# An antibody against the RNA polymerase alpha C-terminal domain, side chain by side chain

The surface this antibody Fv covers is a short, glycine-rich loop with an exposed histidine, flanked by helices, one of which carries a lysine and an arginine. It belongs to an RNA polymerase alpha subunit C-terminal domain-containing protein from Bacillaceae.

Target sequence: MTNHSDFQKILAKPAQRALAGANIETLEQLSKYSEAEIMELHGIGQNAFKKLQEALSDNGLSFALKK

Starting antibody: VH: QVQLQESGAGLVKPSETLSLTCGVAGGSISNYLWSWIRQPPGKGLEWIGEIKGSGSTLYNPSLKSRVTISVDTSKSQFSLKLSSVTAADTAVYYCARGRYGDEDYRILDYWGQGTLVTVSS VL: DIQMTQSPSILSASVGDRVTITCRASQSIENFLAWYQQKPGKAPTLVIYDASTLQSGVPSRFSGTESGTEFTLTISSLQPDDFATYYCQQSYDLVFTFGQGTKLEIK

This is the structural model for those sequences.
Amino acid sequence: MTNHSDFQKILAKPAQRALAGANIETLEQLSKYSEAEIMELHGIGQNAFKKLQEALSDNGLSFALKK
Amino acid sequence: QVQLQESGAGLVKPSETLSLTCGVAGGSISNYLWSWIRQPPGKGLEWIGEIKGSGSTLYNPSLKSRVTISVDTSKSQFSLKLSSVTAADTAVYYCARGRYGDEDYRILDYWGQGTLVTVSS
Amino acid sequence: DIQMTQSPSILSASVGDRVTITCRASQSIENFLAWYQQKPGKAPTLVIYDASTLQSGVPSRFSGTESGTEFTLTISSLQPDDFATYYCQQSYDLVFTFGQGTKLEIK
């Protein structure tokens, strides 16, 4: 596990792997995606999604708006 | 109660495409993961892949080049196509419902009865 | 891929025996392990998830434990209904893998 993932202490391993497979390693990268896009990833359940929303909010970020 | 039922041809010629459909009754297809698993006679289980009700797929890398899973939410069905089959693809094929638990745990909680597909000349 | 290795491949036992079946992961999988029971001609059914949590409706004689990368399914007093093949399955990776199975037979 590399130390450059923002998700290492937030998510269980399956969800971390889901984000890594989409090349999402930071909260800033995550904020470029909509909620719907993230919920399409395999390994992201409701528990993981809730944690991601909280992490973005805690850092002054949010998911992107869908068009 | 959710019930799953596999259907499709039980005999497929080598080099052709294996095609199966799983009908889902007694529940919504939209909020779950839907898997295909196979079991060669007398052998163990191999997960083939899954699809979400939205159409997003994840495949076992060992089969990815030959596998297509699709979903038709209006018919409450999802399907498997496996191309370029050989005798090694002879197996009982199961469809199953996947769901997340509280800790992102994925489990296969309802399974179809299974259907044998034989690949033979 | 995370490899799951079960032992033994075949286990012979009598009604009333206490039996254990072992599953070893090729790397740490935390508690992301399930046990399934499969009777001949039937689909597998879930017995244990999260390594040690009994699925609803499963008799209390079934239990699961973990130590490092080694997981054990125990049946404390075998009943006739328990003779079947048992599979472990990891869900730590996005790609599920199963152990090769342990067939529990009448001695």
């Amino acid at each position: 596990m590399t130390n450059h993932s923002d998700f290492q202490k937030i998510l269980a391993k399956p969800a971390q792997r889901a984000l890594a497979g989409a090349n999402i390693e930071t909260l800033e990268q995550l904020s470029k995606y909509s909620e719907a896009e993230i919920m399409e990833l395999h390994g992201i359940g409701q528990n993981a999604f809730k944690k991601l929303q909280e992490a973005l909010s805690d850092n002054g970020l949010s998911f992107a708006l869908k068009k | 109660q959710v019930q799953l039922q596999e259907s499709g041809a039980g005999l497929v010629k080598p080099s052709e495409t294996l095609s199966l459909t799983c009908g889902v009754a007694g529940g919504s297809i939209s909020n779950y993961l839907w898997s295909w698993i196979r079991q060669p006679p007398g052998k163990g289980l191999e997960w083939i892949g899954e699809i979400k009700g939205s159409g997003s797929t994840l495949y076992n890398p060992s089969l990815k080049s030959r596998v297509t899973i699709s979903v038709d939410t209006s018919k409450s069905q999802f399907s498997l196509k496996l191309s370029s089959v050989t005798a090694a693809d002879t197996a009982v094929y199961y469809c199953a419902r996947g769901r997340y638990g509280d800790e992102d745990y994925r489990i296969l909680d309802y399974w179809g009865q299974g259907t044998l597909v034989t690949v033979s000349s | 891929d995370i490899q799951m290795t079960q032992s033994p491949s075949i286990l012979s036992a009598s009604v009333g025996d206490r039996v254990t079946i072992t599953c070893r992961a090729s790397q740490s999988i935390e508690n992301f392990l399930a046990w399934y029971q499969q009777k001949p001609g039937k689909a597998p059914t879930l017995v244990i998830y999260d390594a040690s949590t009994l699925q609803s409706g499963v008799p209390s004689r079934f239990s699961g434990t973990e130590s490092g990368t080694e997981f054990t399914l125990t049946i404390s007093s075998l009943q006739p209904d328990d003779f079947a093949t048992y599979y472990c399955q990891q869900s730590y990776d996005l790609v599920f893998t199963f152990g090769q199975g342990t067939k529990l037979e009448i001695k």

Every structure and every effect on binding here is computed, not measured. HC and LC mark the antibody's heavy and light chains, numbered sequentially along each chain. Each variant is compared with the parent sequence, the best design so far, and its mutations are kept only if it comes out ahead.

## CDR-H3 and the glycine-rich loop

HC Tyr100Thr + LC Ser91Gly comes out behind in the prediction. In the parent sequence, HC Tyr100 lies along target Gly43, Ile44 and Gly45 and hydrogen-bonds to the Gly43 backbone, while LC Ser91 grazes target Pro14. Glycines leave backbone exposed for a flat ring to cover, which threonine probably cannot do. The variant has no reliable pose, however, and either mutation could be responsible.

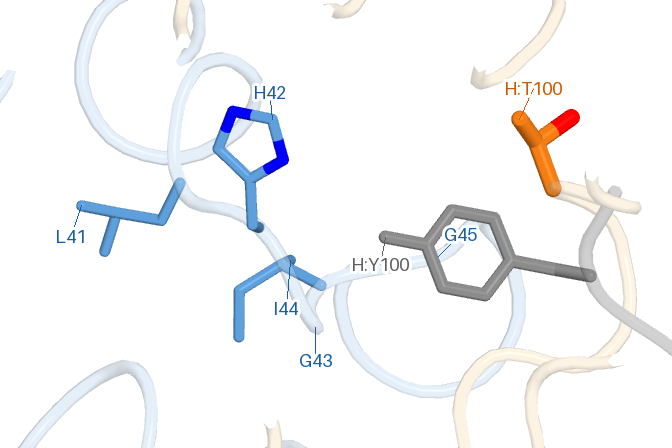
HC Tyr100Thr laid onto the parent's pose beside target Leu41 to Gly45, with the old side chain gray, the new one orange and target residues blue. Dashes in these pictures mark polar contacts in a single prediction; the text follows the consensus of the predictions, so the two can differ.

HC Tyr100Trp + HC Asp104Thr also falls behind. Tryptophan keeps a ring but lacks tyrosine's hydroxyl, and threonine replaces an aspartate that rests against target Asn47 and Ala48 and hydrogen-bonds to the Ala48 backbone. The new complex is too uncertain to show which change matters.

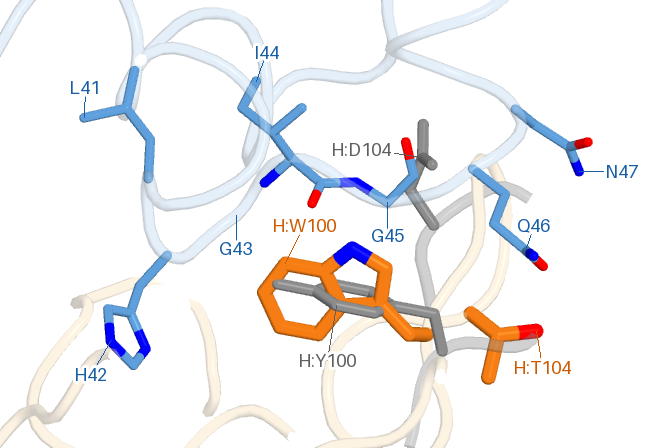
HC Tyr100Trp + HC Asp104Thr with target Leu41 to Asn47.

## The light chain and the basic helix

HC Tyr105Glu + LC Phe32Tyr comes out far ahead in the prediction and becomes the parent sequence. HC Tyr105 has no consistent target contact, whereas the glutamate just reaches target Pro14. The ring at LC position 32 sits against that proline before and after.

Elsewhere, LC Glu30 gains a salt bridge to target Lys13, and the HC Thr57 backbone loses its hydrogen bond to target His42. Extra negative charge may suit this basic helix, but neither mutation can be credited alone.

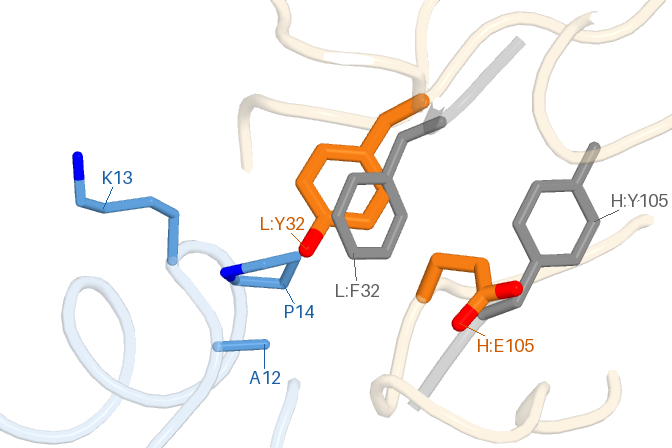
LC Phe32Tyr + HC Tyr105Glu with target Ala12, Lys13 and Pro14.

LC Asp93Glu finishes about level with the parent sequence, so the aspartate stays. Either acid makes only glancing contact with target Arg17, and the longer side chain appears to add nothing.

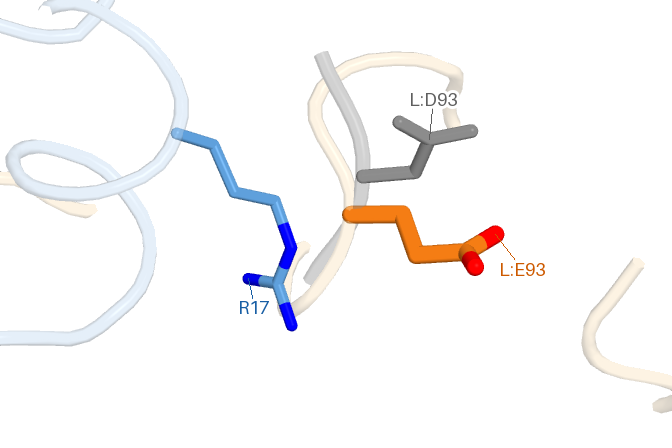
LC Asp93Glu with target Arg17.

## The central loop and its flanking helices

With HC Lys52Trp + HC Tyr100Leu, the design drops far behind. HC Lys52 rests against target His42 and hydrogen-bonds to the backbone of target Met39, Leu41 and Ile44. A flexible amine suits such a cluster of carbonyls in a way a rigid indole probably cannot, and leucine gives up Tyr100's ring and hydroxyl. No dependable pose emerges to separate these effects.

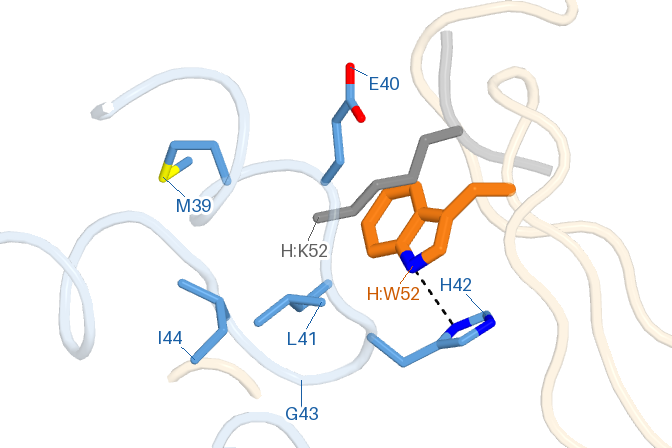
HC Lys52Trp with target Met39 to Ile44.

LC Ser91Trp lands far behind in the prediction. The tryptophan settles against target Pro14, which serine only skims, but HC Tyr100 loses its hydrogen bond to target Gly43 and its packing against Gly43 and Ile44. The added bulk seems to buy a local contact at the price of the heavy chain's fit on the loop.

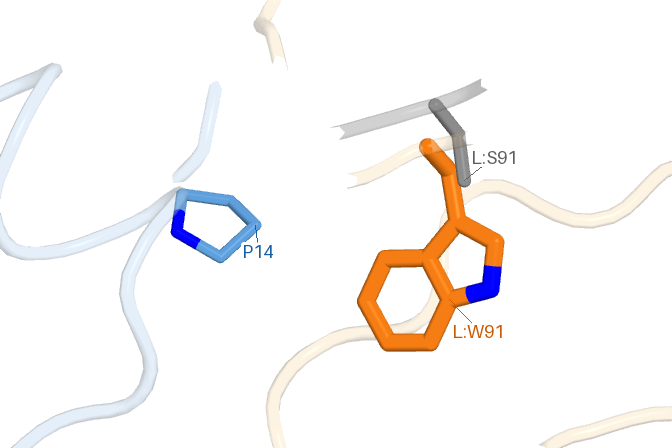
LC Ser91Trp with target Pro14.

HC Asp104Phe trails the parent sequence by a wide margin. The aspartate nestles among target Ala15, Asn47 and Ala48 and hydrogen-bonds to the Ala48 backbone. This is the start of a helix, where free backbone NH groups tend to welcome a carboxylate. Phenylalanine cannot accept those bonds, a plausible cause, although the variant cannot be placed with confidence.

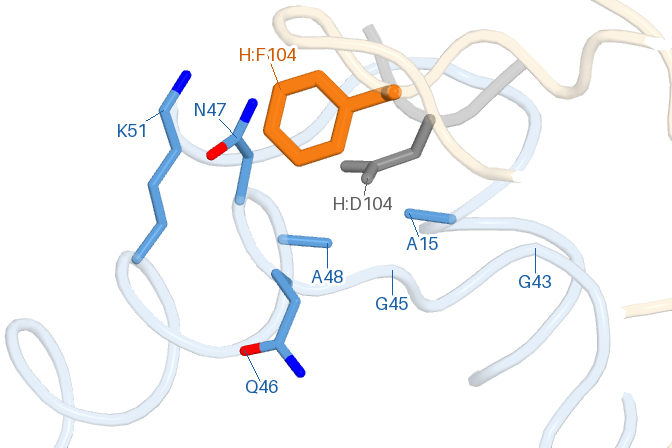
HC Asp104Phe with target Ala15, Gly43, Gly45 to Ala48 and Lys51.

HC Asp104Asn comes out far behind too. Despite its similar size, asparagine loses the aspartate's contacts and only brushes target Pro14, Gly43 and Gly45. This suggests that the site needs the negative charge as well as the shape.

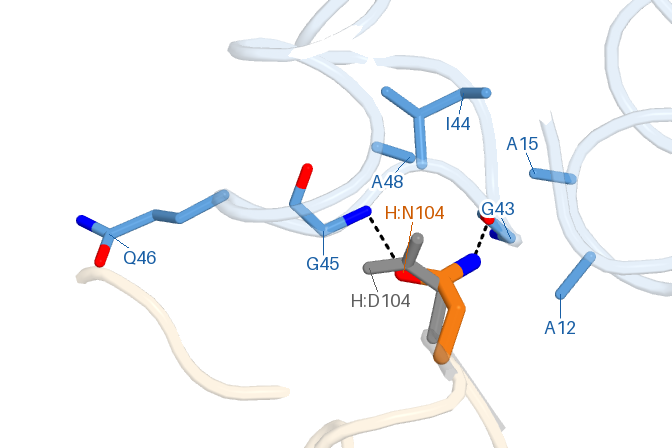
HC Asp104Asn with target Ala12, Ala15, Gly43 to Gln46 and Ala48.

The prediction puts HC Lys52Tyr + LC Tyr92Trp far behind. The pair removes the amine that bonds to the target backbone and enlarges the ring that leans on target Lys13 and Arg17. With both changed and no trustworthy pose, the cost cannot be assigned to either.

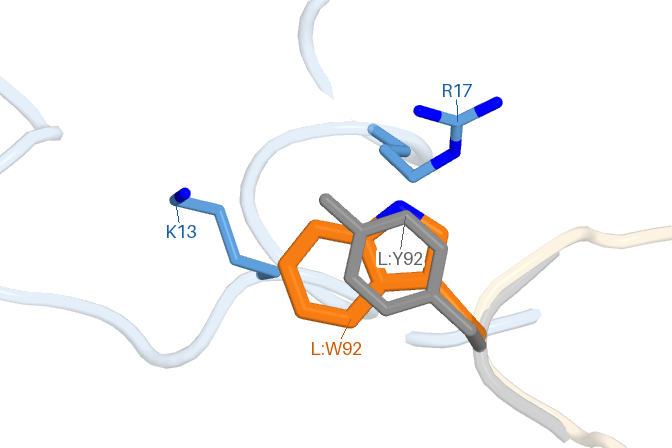
LC Tyr92Trp laid onto the parent's pose, with target Lys13 and Arg17.

HC Asp104Tyr ends up a long way behind. As with phenylalanine, the placement of the antibody is uncertain. A hydroxyl on a large ring is apparently no substitute for a compact carboxylate beside target Asn47 and Ala48.

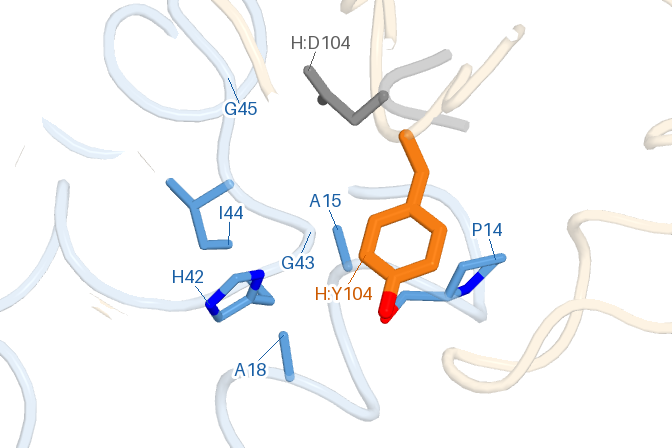
HC Asp104Tyr with target Pro14, Ala15, Ala18 and His42 to Gly45.

## Around CDR-L3 and CDR-H2

HC Arg106Asp + LC Tyr92Asn comes out far behind in the prediction. HC position 106 loses its faint contact with target Gly43. LC Asn92 trades the tyrosine's packing against target Lys13 and Arg17 for a hydrogen bond from its own backbone to Arg17, and HC Thr57 regains its bond to target His42. The lost packing, the charge reversal in CDR-H3 or both could explain the drop.

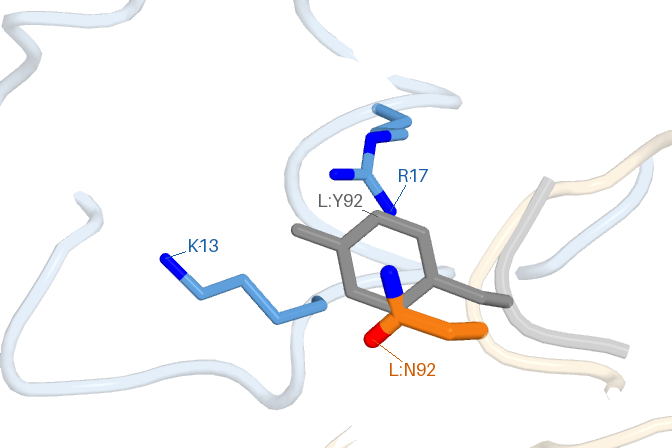
LC Tyr92Asn with target Lys13 and Arg17.

HC Ser56Val + HC Tyr100Arg also falls far behind. HC Ser56 hydrogen-bonds to target His42 and the Glu40 backbone, and valine has no hydroxyl to offer that network. Arginine puts a flexible cation where a ring covered the target's glycines. Either could be harmful, and the modelled complex is too unsure to say more.

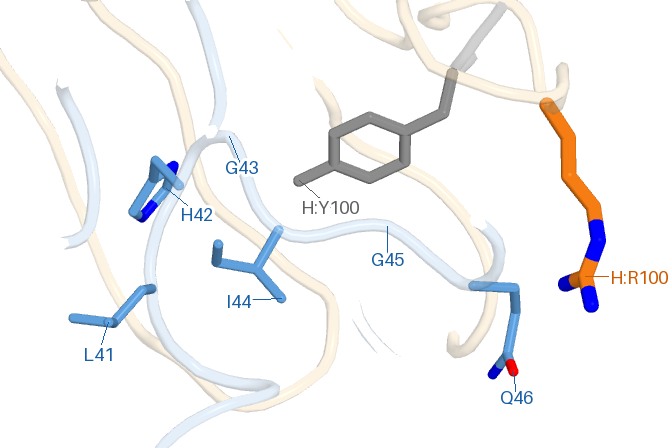
HC Tyr100Arg laid onto the parent's pose, with target Leu41 to Gln46.

LC Tyr92Glu comes out ahead in the prediction and is carried forward. Like the tyrosine, the glutamate lies against target Lys13, but it forms a salt bridge with target Arg17 and bonds to it through its own backbone. Neighbouring LC Asp93 and Leu94 also close in on Arg17. Matching the arginine's charge seems to serve better than covering it with a ring.

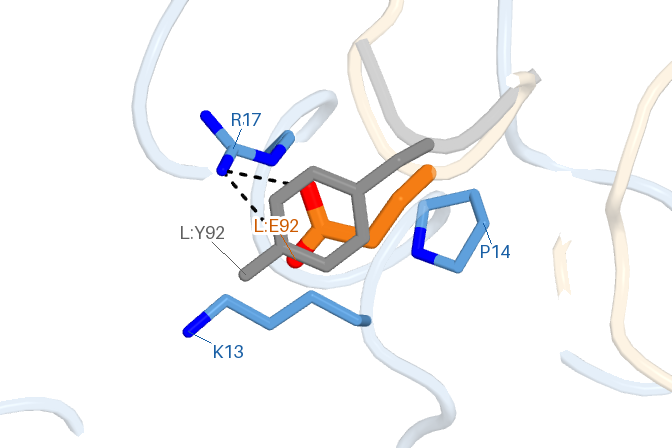
LC Tyr92Glu with target Lys13, Pro14 and Arg17.

Against this new parent sequence, LC Leu94Asn is far behind. Leucine covers target Arg17 and Ala18, while asparagine hardly reaches Arg17. LC Asp93 loses its salt bridge and packing with that arginine, and LC Glu92 comes off target Lys13, although HC Lys52 picks up a bond to the target Ile44 backbone. The leucine's nonpolar contact probably steadies CDR-L3 so that its acids can engage.

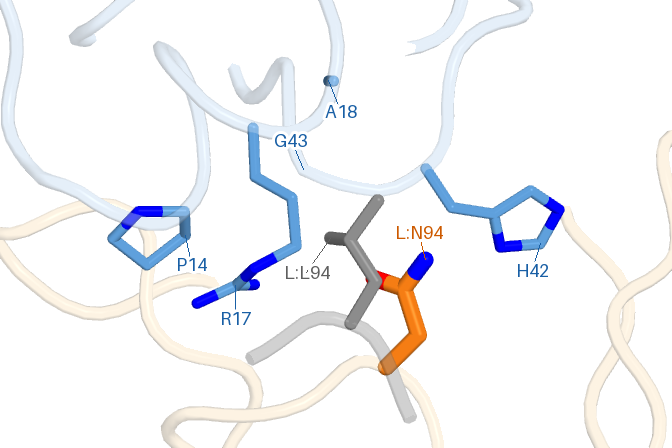
LC Leu94Asn with target Pro14, Arg17, Ala18, His42 and Gly43.

HC Lys52Thr leaves the design far behind in the prediction. Lysine reaches target His42 and the backbone of Met39 and Leu41, whereas threonine makes no lasting contact, presumably because it is too short. The losses spread: HC Asp104 gives up its contact with target Ala15 and its hydrogen bond to Asn47, and LC Asp93 no longer rests on target Arg17.

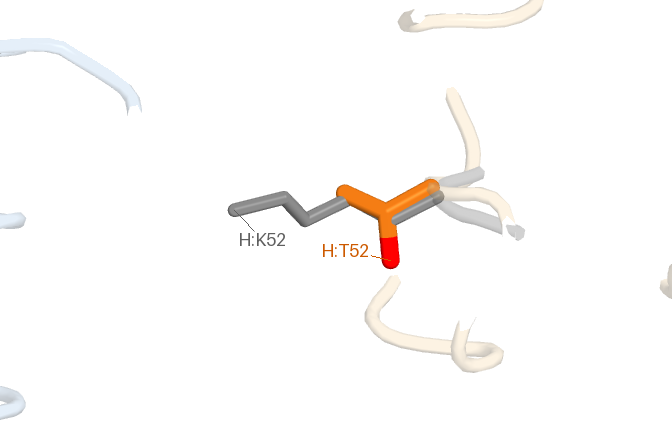
HC Lys52Thr, with the parent antibody laid onto the new pose and no target residue close enough to draw.

## What this surface asks of a binder

The best design overall carries HC Tyr105Glu + LC Phe32Tyr + LC Tyr92Glu. It comes out far ahead of the starting antibody in the prediction, with a confidently modelled interface.

Final antibody: VH: QVQLQESGAGLVKPSETLSLTCGVAGGSISNYLWSWIRQPPGKGLEWIGEIKGSGSTLYNPSLKSRVTISVDTSKSQFSLKLSSVTAADTAVYYCARGRYGDEDERILDYWGQGTLVTVSS VL: DIQMTQSPSILSASVGDRVTITCRASQSIENYLAWYQQKPGKAPTLVIYDASTLQSGVPSRFSGTESGTEFTLTISSLQPDDFATYYCQQSEDLVFTFGQGTKLEIK

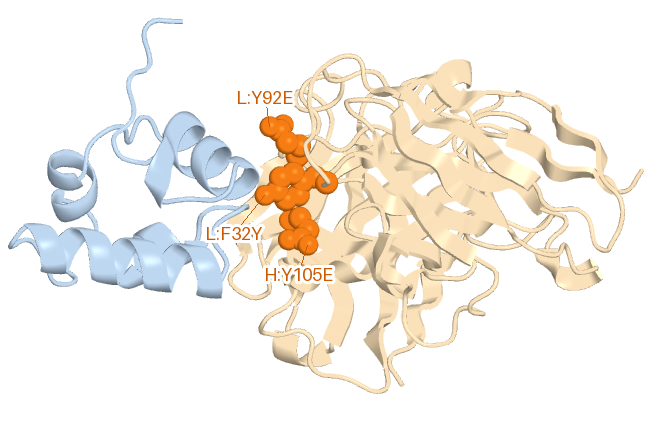
The whole final complex, with the target pale blue, the antibody pale orange and the side chains that differ from the start as orange spheres.

On the heavy chain, the predictions favor side chains that match exposed target backbone: a long amine at HC 52 for target Met39 and Leu41, and a short carboxylate at HC 104 for the helix start around target Ala48. Tyrosine at HC 100 also appears preferred over the glycine-rich loop, though it is only ever replaced alongside another mutation. HC Leu33, Glu50, Ser56 and Leu58 surround target His42 with a mix of nonpolar and hydrogen-bonding groups.

On the light chain, they favor acids facing target Lys13 and Arg17, notably glutamate at LC 92, supported by a nonpolar leucine at LC 94. Tyrosine at LC 32 and glutamate at HC 105 are favored as a pair.

The predictions argue against bulk at LC 91, a neutral or aromatic residue at HC 104, a short side chain at HC 52 and a small polar one at LC 94.